A binder for this peptidase A2 domain-containing protein from a Dehalococcoidia bacterium faces a chemically mixed surface. Strands set hydrophobic side chains beside charged ones, a helix adds more charge and an aromatic ring, and loops offer polar backbone. The problem is to cover the nonpolar parts without depriving the polar ones of partners.

Target sequence: MIRGYFLPTNQEAPPPYVIGLIDIPEVGVVGMEVRFLIDTGSDRTLIGDIDSDRMARYYSVNAGNLDEGVPSQGIGGIVSTREAQATLQLEDFSTSLKIDILQPIPGQQPTVPSLLGRDVLSHFALFMEDRTSRVLLLEPAEADNLQVA

Starting antibody Fv: VH: EVQLVESGGALVQPGRSLRLSCAASGFTFSNYGMHWVRQAPGKGLEWVSGIRNKSGLAGYADSVKGRFTISRDNAKNSLYLQVNSLRAEDTALYYCVKNNLGGSGGRSGVLLFAYWGQGTLVTVSS VL: DIVMTQFPLSLPVTPGEPASISCRSSQSDYDGDLLAFIDWYLQKPGQSPQLLIYLLFMRASGVPDRFSGSGSGTDFTLKISRVEAEDVGVYYCMQRFYGYTFGQGTRLEIK

In silico complex, binder last:
């Protein structure tokens, strides 16, 4: 069972998040904490430009040297992405995947969060209950045995 | 079970150098990033330097850039801080700090500065 | 670089009463993301620092539920709903989104 959360802010309908640990060996990123927005509408997991800017500034990584990824539709019109082989860890769960990395636009504030897509979410039953602030990623066996109190 | 034992702190004159060491045990040292955090007597905490477990990439606070060098020896389970051109304002207790996770052998990244040593005291005085 | 400013610097509290410690960042380049990477530490007298709150509001293992964290914009708060004698020490906020920066500390004392 992986526990996510709704961010406790004054937002009307705060979106669901989960914290993951990302390794990107090609560029020496090991153990970067990322707050992933759970996005059932995305096929692929994405490092948003907020986190890619953090990678560039604090992890001494230039993602521009990575393989060019598939451009993302519906994100700000102008999109530059790179892709890399990564390992994602969510509590006890770990998977290897190709992750998309959105490039920040020089001189503009990054605004795009990192997204946990269906490439990862498909390993789980997603349980979300706003009224009790519960966000759970359940393995199939856990979902079969879930007792809702 | 995690143990971090700092050594090498001393009373020294300004302009001198020291080498601080941290002996680590109870975990797979090469899987974790490591940090030095210092605390001047009666003052608050200041992050000094950090080093990544695999790449060896290092970061430094502006107050110590060019004077301090962090290094690690994964074969000896040891973290080092070379402190050069010491000034009175470098007087502090220097803590060795284990990062929460680095590499595939760790757990989630929810606890970053979870384990601290007892510190080694550096005093810079005429 | 980000500066974390804490207030008050000294906080005398009667046991059983609530306490509130404030921390303010000098920069918020990304609304909401800095909020996720705020931690709180307690240094009890003669001890090394210990983690209390991470990721703005998450309690570390073994930390009593009388401790809570919150924040909005550049302003972050640690609350203790009912202070106990064992809570004496210096409280530090820390941000870890852009490097690592501690606040200057708030000394909580029993009065």
């Amino acid at each position: 069972m992986i526990r996510g959360y709704f961010l406790p802010t004054n937002q009307e309908a705060p979106p669901p998040y989960v914290i993951g640990l990302i390794d990107i060996p090609e560029v020496g990123v090991v153990g970067m904490e990322v707050r992933f927005l759970i996005d059932t509408g995305s096929d692929r997991t994405l490092i948003g430009d907020i986190d890619s800017d953090r990678m560039a500034r604090y992890y001494s990584v230039n993602a521009g040297n990575l393989d060019e990824g598939v451009p993302s539709q519906g994100i700000g019109g102008i999109v530059s992405t790179r892709e890399a082989q990564a390992t994602l860890q969510l509590e006890d769960f770990s998977t290897s995947l190709k992750i998309d990395i959105l490039q920040p636009i020089p001189g503009q504030q990054p605004t795009v969060p990192s997204l946990l897509g269906r490439d990862v979410l498909s390993h789980f039953a997603l349980f979300m209950e706003d009224r009790t602030s519960r966000v759970l990623l359940l393995e199939p066996a856990e979902a079969d045995n879930l007792q809702v109190a | 079970e995690v143990q971090l034992v700092e050594s090498g702190g001393a009373l020294v004159q300004p302009g001198r150098s020291l080498r601080l060491s941290c002996a680590a045990s109870g975990f797979t040292f090469s899987n974790y990033g490591m940090h030095w955090v210092r605390q001047a007597p009666g003052k608050g905490l200041e992050w000094v330097s950090g080093i990544r477990n695999k790449s060896g990439l290092a970061g430094y606070a502006d107050s110590v850039k060019g004077r301090f060098t962090i290094s690690r020896d994964n074969a000896k389970n040891s973290l080092y801080l070379q402190v050069n051109s010491l000034r009175a304002e470098d007087t502090a207790l220097y803590y060795c700090v284990k990062n929460n996770l680095g590499g595939s052998g760790g757990r989630s990244g929810v606890l970053l500065f979870a384990y601290w040593g007892q510190g080694t005291l550096v005093t810079v005085s005429s | 670089d980000i500066v974390m400013t804490q207030f008050p610097l000294s906080l005398p509290v009667t046991p059983g009463e609530p306490a509130s410690i404030s921390c303010r960042s000098s920069q918020s380049d990304y609304d909401g993301d800095l909020l996720a990477f705020i931690d709180w530490y307690l240094q009890k007298p003669g001890q090394s620092p210990q983690l209390l709150i991470y990721l703005l509001f998450m309690r570390a293992s073994g930390v009593p539920d009388r401790f809570s964290g919150s924040g909005s914009g550049t302003d972050f708060t640690l609350k203790i709903s009912r202070v106990e004698a064992e809570d004496v020490g210096v409280y530090y906020c820390m941000q870890r989104f852009y490097g690592y920066t501690f606040g200057q500390g708030t000394r909580l004392e029993i009065k």

All structures and binding outcomes here are model predictions, not measurements. Numbering runs sequentially along each chain. Binder residues are marked heavy or light, and all others belong to the target. Each variant is built on the incumbent, the best design so far.

## Variant 1: light 57 and 96

Light F57S with light R96K is a predicted regression from the starting design. In the incumbent, light Phe57 rests against target Tyr5 and Pro8, and light Arg96 forms a salt bridge with target Glu33. Serine gives up the ring, while lysine keeps the charge but lacks arginine's broad hydrogen-bonding group. Either could matter, but the variant cannot be placed reliably on the target. Neither replacement is kept.

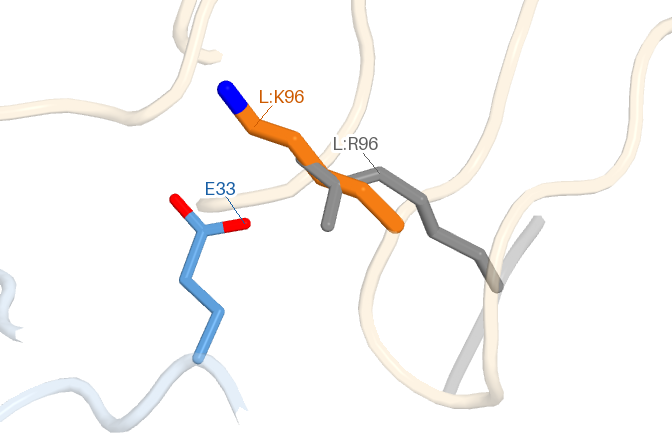
Light R96K beside target Glu33, with the old side chain gray, the new one orange and the target blue. Only one of the repeated predictions is pictured each time, with dashes for its possible hydrogen bonds; the text counts only contacts that most of the models share.

## Variant 2: heavy 107 and light 37

Heavy R107H and light F37H would probably leave binding about the same. Heavy Arg107 pairs with target Asp92, whereas histidine only grazes Glu91. Light His37 lies against target Glu33, as phenylalanine does. The binder also moves, bringing heavy Ser108 to Glu91 and light Ile2 and Gln27 to Tyr58, which may offset the lost salt bridge. The incumbent stands.

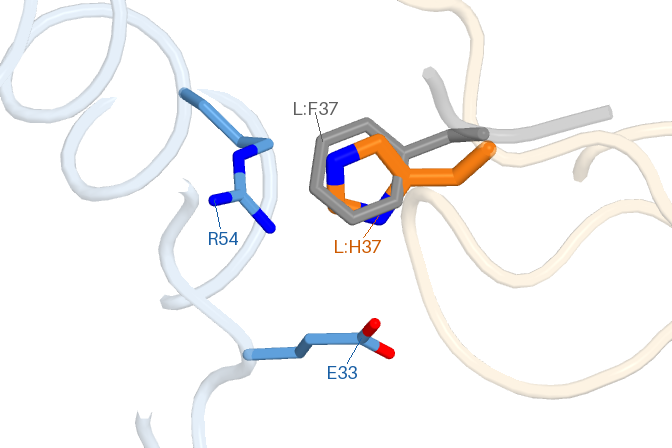
Light F37H with target Glu33 and Arg54.

## Variant 3: heavy 109 and light 37

For heavy G109R with light F37N, predicted binding worsens greatly. Heavy Gly109, in CDR-H3, just reaches target Leu21, and light Phe37 covers Glu33. A long cation may crowd the first site, and a small amide may cover the second poorly. With no dependable model of the complex, both ideas remain conjecture, and the variant is dropped.

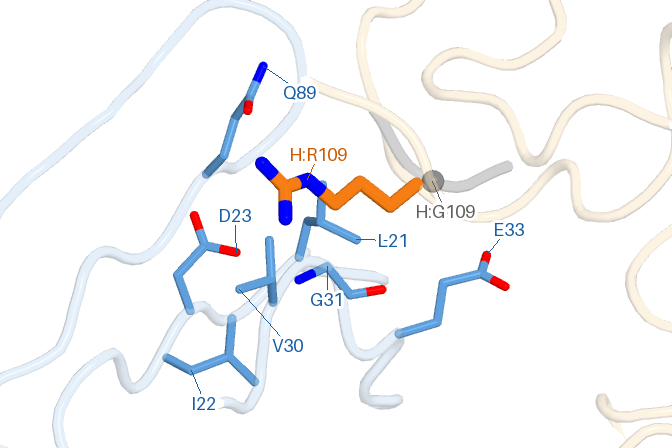
Heavy G109R laid onto the earlier pose, near target Leu21, Asp23, Val30 and Glu33.

## Variant 4: light 32 and 57

With light G32L and F57I, the binder is expected to bind about as tightly. Light Gly32 has no lasting partner, and leucine merely brushes target Arg35. In a shifted pose, light Ile57 keeps phenylalanine's contact with target Pro8 but loses Tyr5. The ring thus seems dispensable when another hydrophobic group replaces it. The incumbent remains.

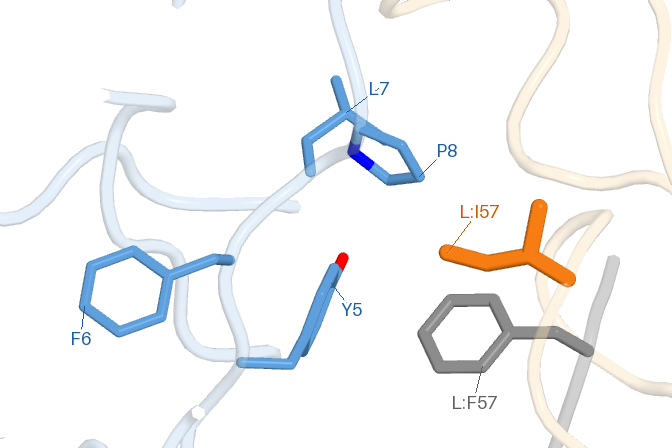
Light F57I with target Tyr5, Phe6, Leu7 and Pro8.

## Variant 5: heavy 52, 107 and 108, light 33

Heavy R52F, R107L and S108G, together with light D33Q, give tighter predicted binding. Heavy Phe52 retains contact with target Tyr59 but surrenders arginine's hydrogen bonds to the Gly28 and Tyr59 backbone. Heavy Leu107 trades the Asp92 salt bridge for glancing contact with Arg3 and Glu91, and heavy Gly108 edges toward Ile19, Gly20 and Glu91.

Light Gln33 meets target Arg35 and Ile50, where aspartate had no regular partner. As the binder resettles, heavy Leu111 lies against Leu21 and Glu33, bonding to the latter through its backbone. This new seating may outweigh the lost polar contacts, though no single replacement can be credited. All four carry forward.

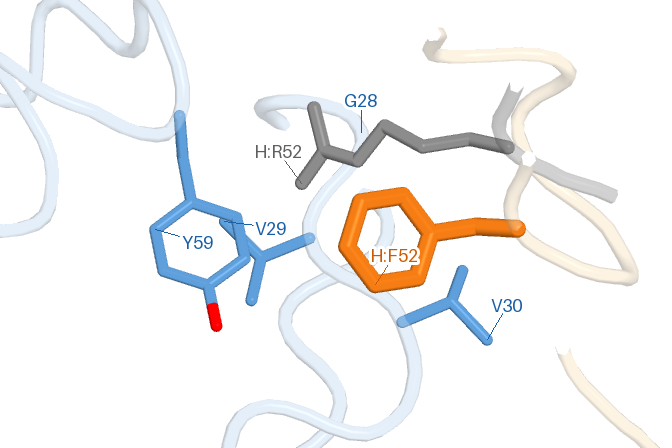
Heavy R52F with target Gly28, Val29, Val30 and Tyr59.

## Variant 6: heavy 109 and 111

With heavy G109A and L111F, the binder likely ranks alongside the incumbent. Alanine loses glycine's faint contacts around target Ile19 and Leu21. Heavy Phe111 still touches Glu33, but lacks leucine's Leu21 contact and backbone hydrogen bond. Heavy Phe52 gains target Val30 and Gly31, perhaps in compensation. Neither replacement is adopted.

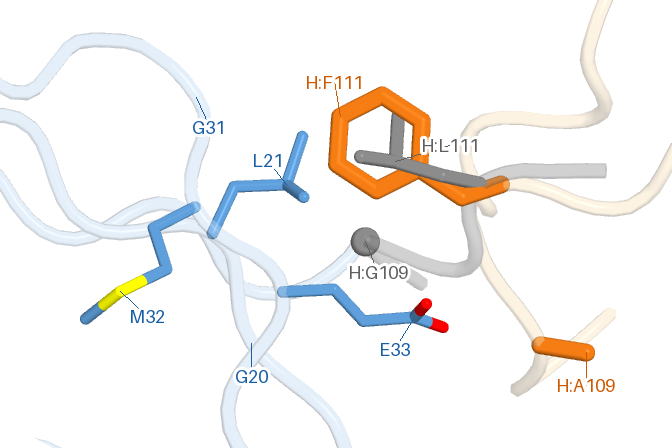
Heavy L111F and G109A with target Gly20, Leu21, Gly31 and Glu33.

## Variant 7: heavy 111 and light 97

Heavy L111I with light F97Y is a predicted improvement. Isoleucine preserves leucine's contacts with target Leu21 and Glu33. Light Tyr97 stays against target Arg54, leaves Ile50, and gains a hydrogen bond to Arg54 through its backbone, not its new hydroxyl.

Elsewhere, heavy Phe52 reaches Val30 and Gly31 and heavy Asn53 bonds to Asp23, while heavy Leu101, light Ala36 and light Leu55 lose contacts. The benefit may come from this wider readjustment. The variant becomes the incumbent.

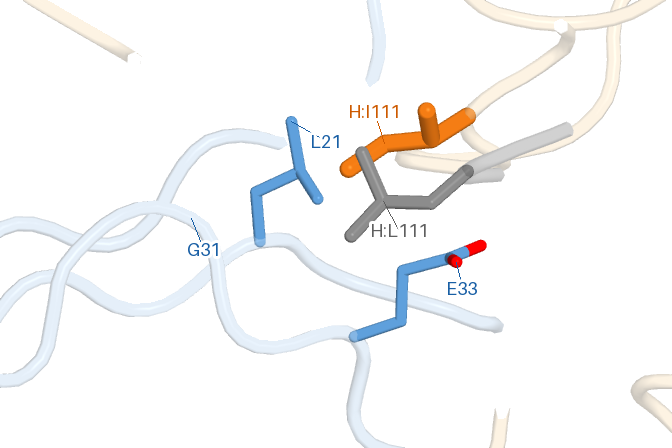
Heavy L111I with target Leu21, Gly31 and Glu33.

## Variant 8: heavy 105 and 107

Heavy G105V and L107Y would probably compromise binding. In the incumbent, the heavy Gly105 backbone bonds to target Arg3, while heavy Leu107 leans on Arg3 and bonds through its backbone to Glu91. Neither new residue holds a contact, and light Gln33 loses its hydrogen bond to Arg35. Added bulk plausibly keeps the loop from lying close. Both replacements are discarded.

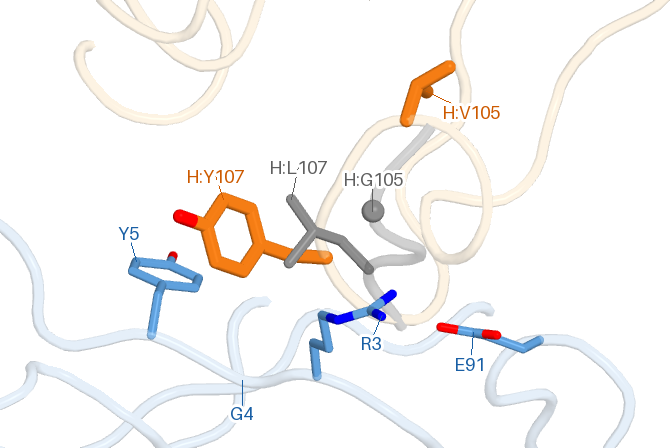
Heavy L107Y and G105V with target Arg3, Gly4, Tyr5 and Glu91.

## Variant 9: light 37 and 96

For light F37Y with R96A, predicted binding falls steeply. Light Phe37 spans target Ile19, Glu33 and Arg35, but tyrosine retains only Arg35. Alanine cannot replace the salt bridge from light Arg96 to Glu33. The binder shifts, and heavy-chain contacts with Asp23, Arg3 and Leu21 disappear. Stripping Glu33 of both its counter-charge and its aromatic neighbour is a likely cause, though the two effects cannot be separated. The incumbent stays.

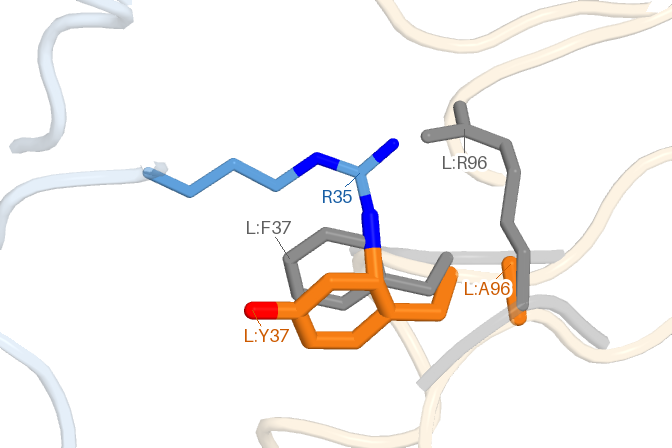
Light F37Y and R96A with target Arg35, the old binder laid onto the new pose.

## Variant 10: heavy 52 and light 100

With heavy F52R and light Y100R, the binder is expected to bind more tightly. Heavy Phe52 offers only packing against target Val30 and Gly31. The restored arginine finds different partners from those it had initially: it lies along Leu21 and Val30, forms a salt bridge with Asp23 and hydrogen-bonds to Gln89. Light Arg100 pairs with Glu33, where tyrosine had no stable contact.

Light Asp31 also gains a salt bridge to Arg35, while heavy Asn53, heavy Leu107 and light Gln33 each give up an interaction. Better charge matching probably explains the net gain. Both arginines carry forward.

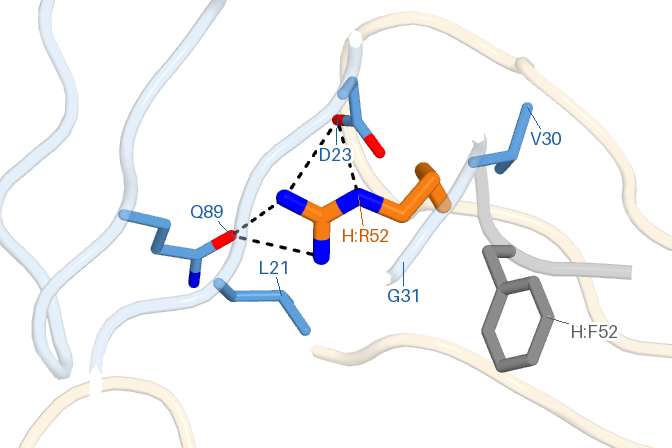
Heavy F52R with target Leu21, Asp23, Val30, Gly31 and Gln89.

## Variant 11: heavy 109 and light 100

Heavy G109L with light R100N gives much looser predicted binding. Heavy Gly109 bonds backbone to backbone with target Ile19, whereas leucine only skims Ile19 and Glu33. Neutral light Asn100 loses the Glu33 salt bridge. Heavy residues 106 to 108 also lose their backbone bonds to Arg3 and Glu91, suggesting that leucine pries the loop away. New light-chain contacts with Val34 and Arg35 apparently cannot compensate, and the variant is set aside.

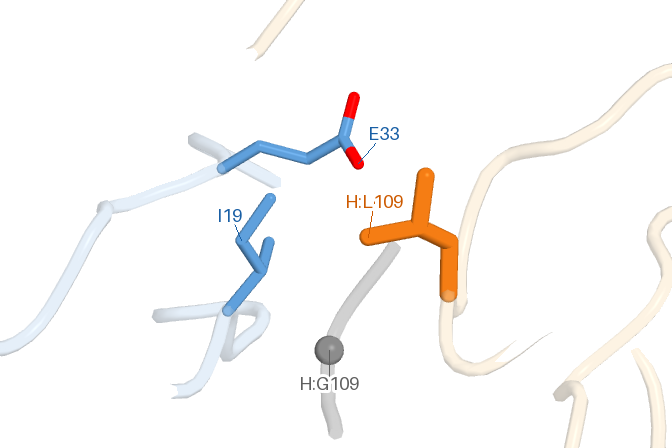
Heavy G109L with target Ile19 and Glu33, the old binder laid onto the new pose.

## Variant 12: heavy 110 and light 97

With heavy V110L and light Y97F, the binder likely ranks below the incumbent. Leucine meets target Ile19 as valine does, phenylalanine keeps tyrosine's packing and backbone bond to Arg54, and heavy Leu107 even regains Arg3. These contacts do not explain the decline. Heavy Val110 and light Tyr97 are retained.

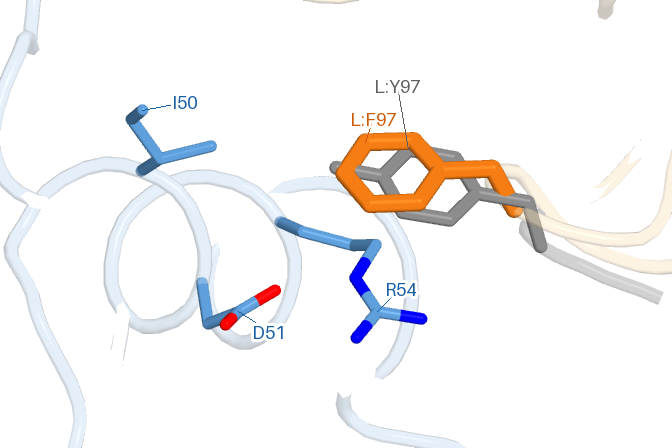
Light Y97F with target Ile50, Asp51 and Arg54.

## Variant 13: heavy 105 and 108

Heavy G105N with G108I is a predicted regression. Asparagine loses glycine's slight contact with target Arg3. Heavy Ile108 gains packing against Arg3 and keeps a bond to Glu91, but forfeits glycine's backbone-to-backbone pairing with that residue. Close main-chain approach may be worth more here than added hydrophobic surface. Both glycines stay.

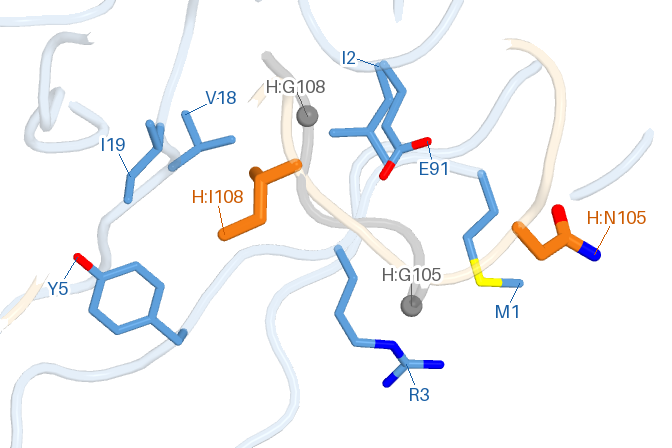
Heavy G108I and G105N with target Met1, Arg3, Ile19 and Glu91.

## Variant 14: light 99 and 100

Light G99R and R100K would probably leave binding essentially unchanged. Light Arg99 loses glycine's marginal contact with target Tyr58 and Tyr59, and light Lys100 approaches Glu33 without arginine's salt bridge. CDR-H3 gains contacts with Glu91 and Met1, while others with Asp23, Pro25 and Ile50 lapse. The salt bridge from light 100 therefore appears expendable, at least with a cation still nearby. The incumbent is kept.

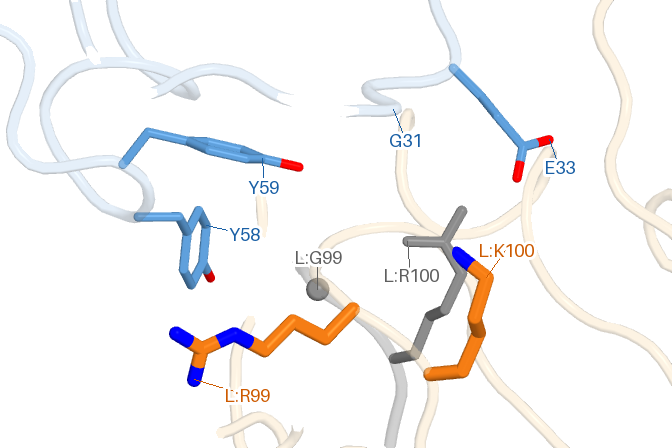
Light R100K and G99R with target Gly31, Glu33, Tyr58 and Tyr59.

## Variant 15: heavy 59 and light 58

For heavy G59V with light M58R, predicted binding improves. Heavy Gly59, in CDR-H2, scarcely reaches target Val30, whereas valine nestles against it. Light Arg58 grazes Tyr5, where methionine had no persistent contact, and the heavy Gly102 backbone gains a bond to Glu91. Filling the space beside Val30 is a plausible explanation, although it is not tested alone. Both replacements are kept.

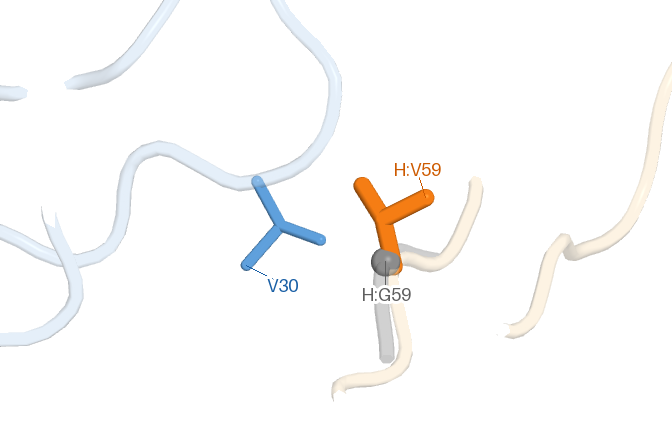
Heavy G59V beside target Val30.

## What the site asks of a binder

Variant 15 is the best design overall, with a confidently modelled interface and predicted binding far better than at the start. It carries heavy G59V, R107L, S108G and L111I, and light D33Q, M58R, F97Y and Y100R.

Final design: VH: EVQLVESGGALVQPGRSLRLSCAASGFTFSNYGMHWVRQAPGKGLEWVSGIRNKSGLAVYADSVKGRFTISRDNAKNSLYLQVNSLRAEDTALYYCVKNNLGGSGGLGGVILFAYWGQGTLVTVSS VL: DIVMTQFPLSLPVTPGEPASISCRSSQSDYDGQLLAFIDWYLQKPGQSPQLLIYLLFRRASGVPDRFSGSGSGTDFTLKISRVEAEDVGVYYCMQRYYGRTFGQGTRLEIK

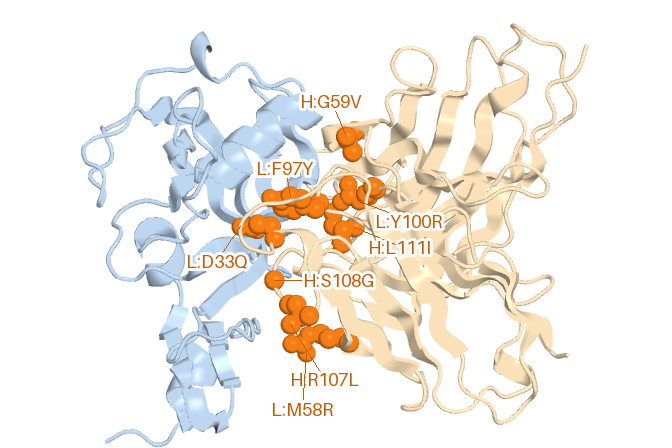
The final complex, with the target pale blue, the binder pale orange and side chains that differ from the start as orange spheres.

The predictions favor cations facing the target's strand carboxylates: heavy Arg52 at Asp23, and light Arg96 at Glu33, supported by light Arg100. Light Asp31 supplies the opposite charge for Arg35. They also favor aliphatic side chains on the neighbouring hydrophobic residues, with heavy Val110 at Ile19, heavy Ile111 at Leu21, and heavy Leu57 and Val59 at Val30. Aromatic rings cover the rest: light Phe37 spans Ile19, Glu33 and Arg35, while light Tyr97 and Tyr98 meet the helix bearing Arg54 and Tyr58.

Around target Met1, Arg3, Ile19 and Glu91, the predictions favor a glycine-rich CDR-H3 that bonds through its backbone. They argue against bulky side chains at heavy 105, 108 and 109, although alanine at 109 is tolerated in an earlier incumbent, and against removing the charges that face Glu33. Because every variant combines replacements, these preferences are inferences from recurring patterns.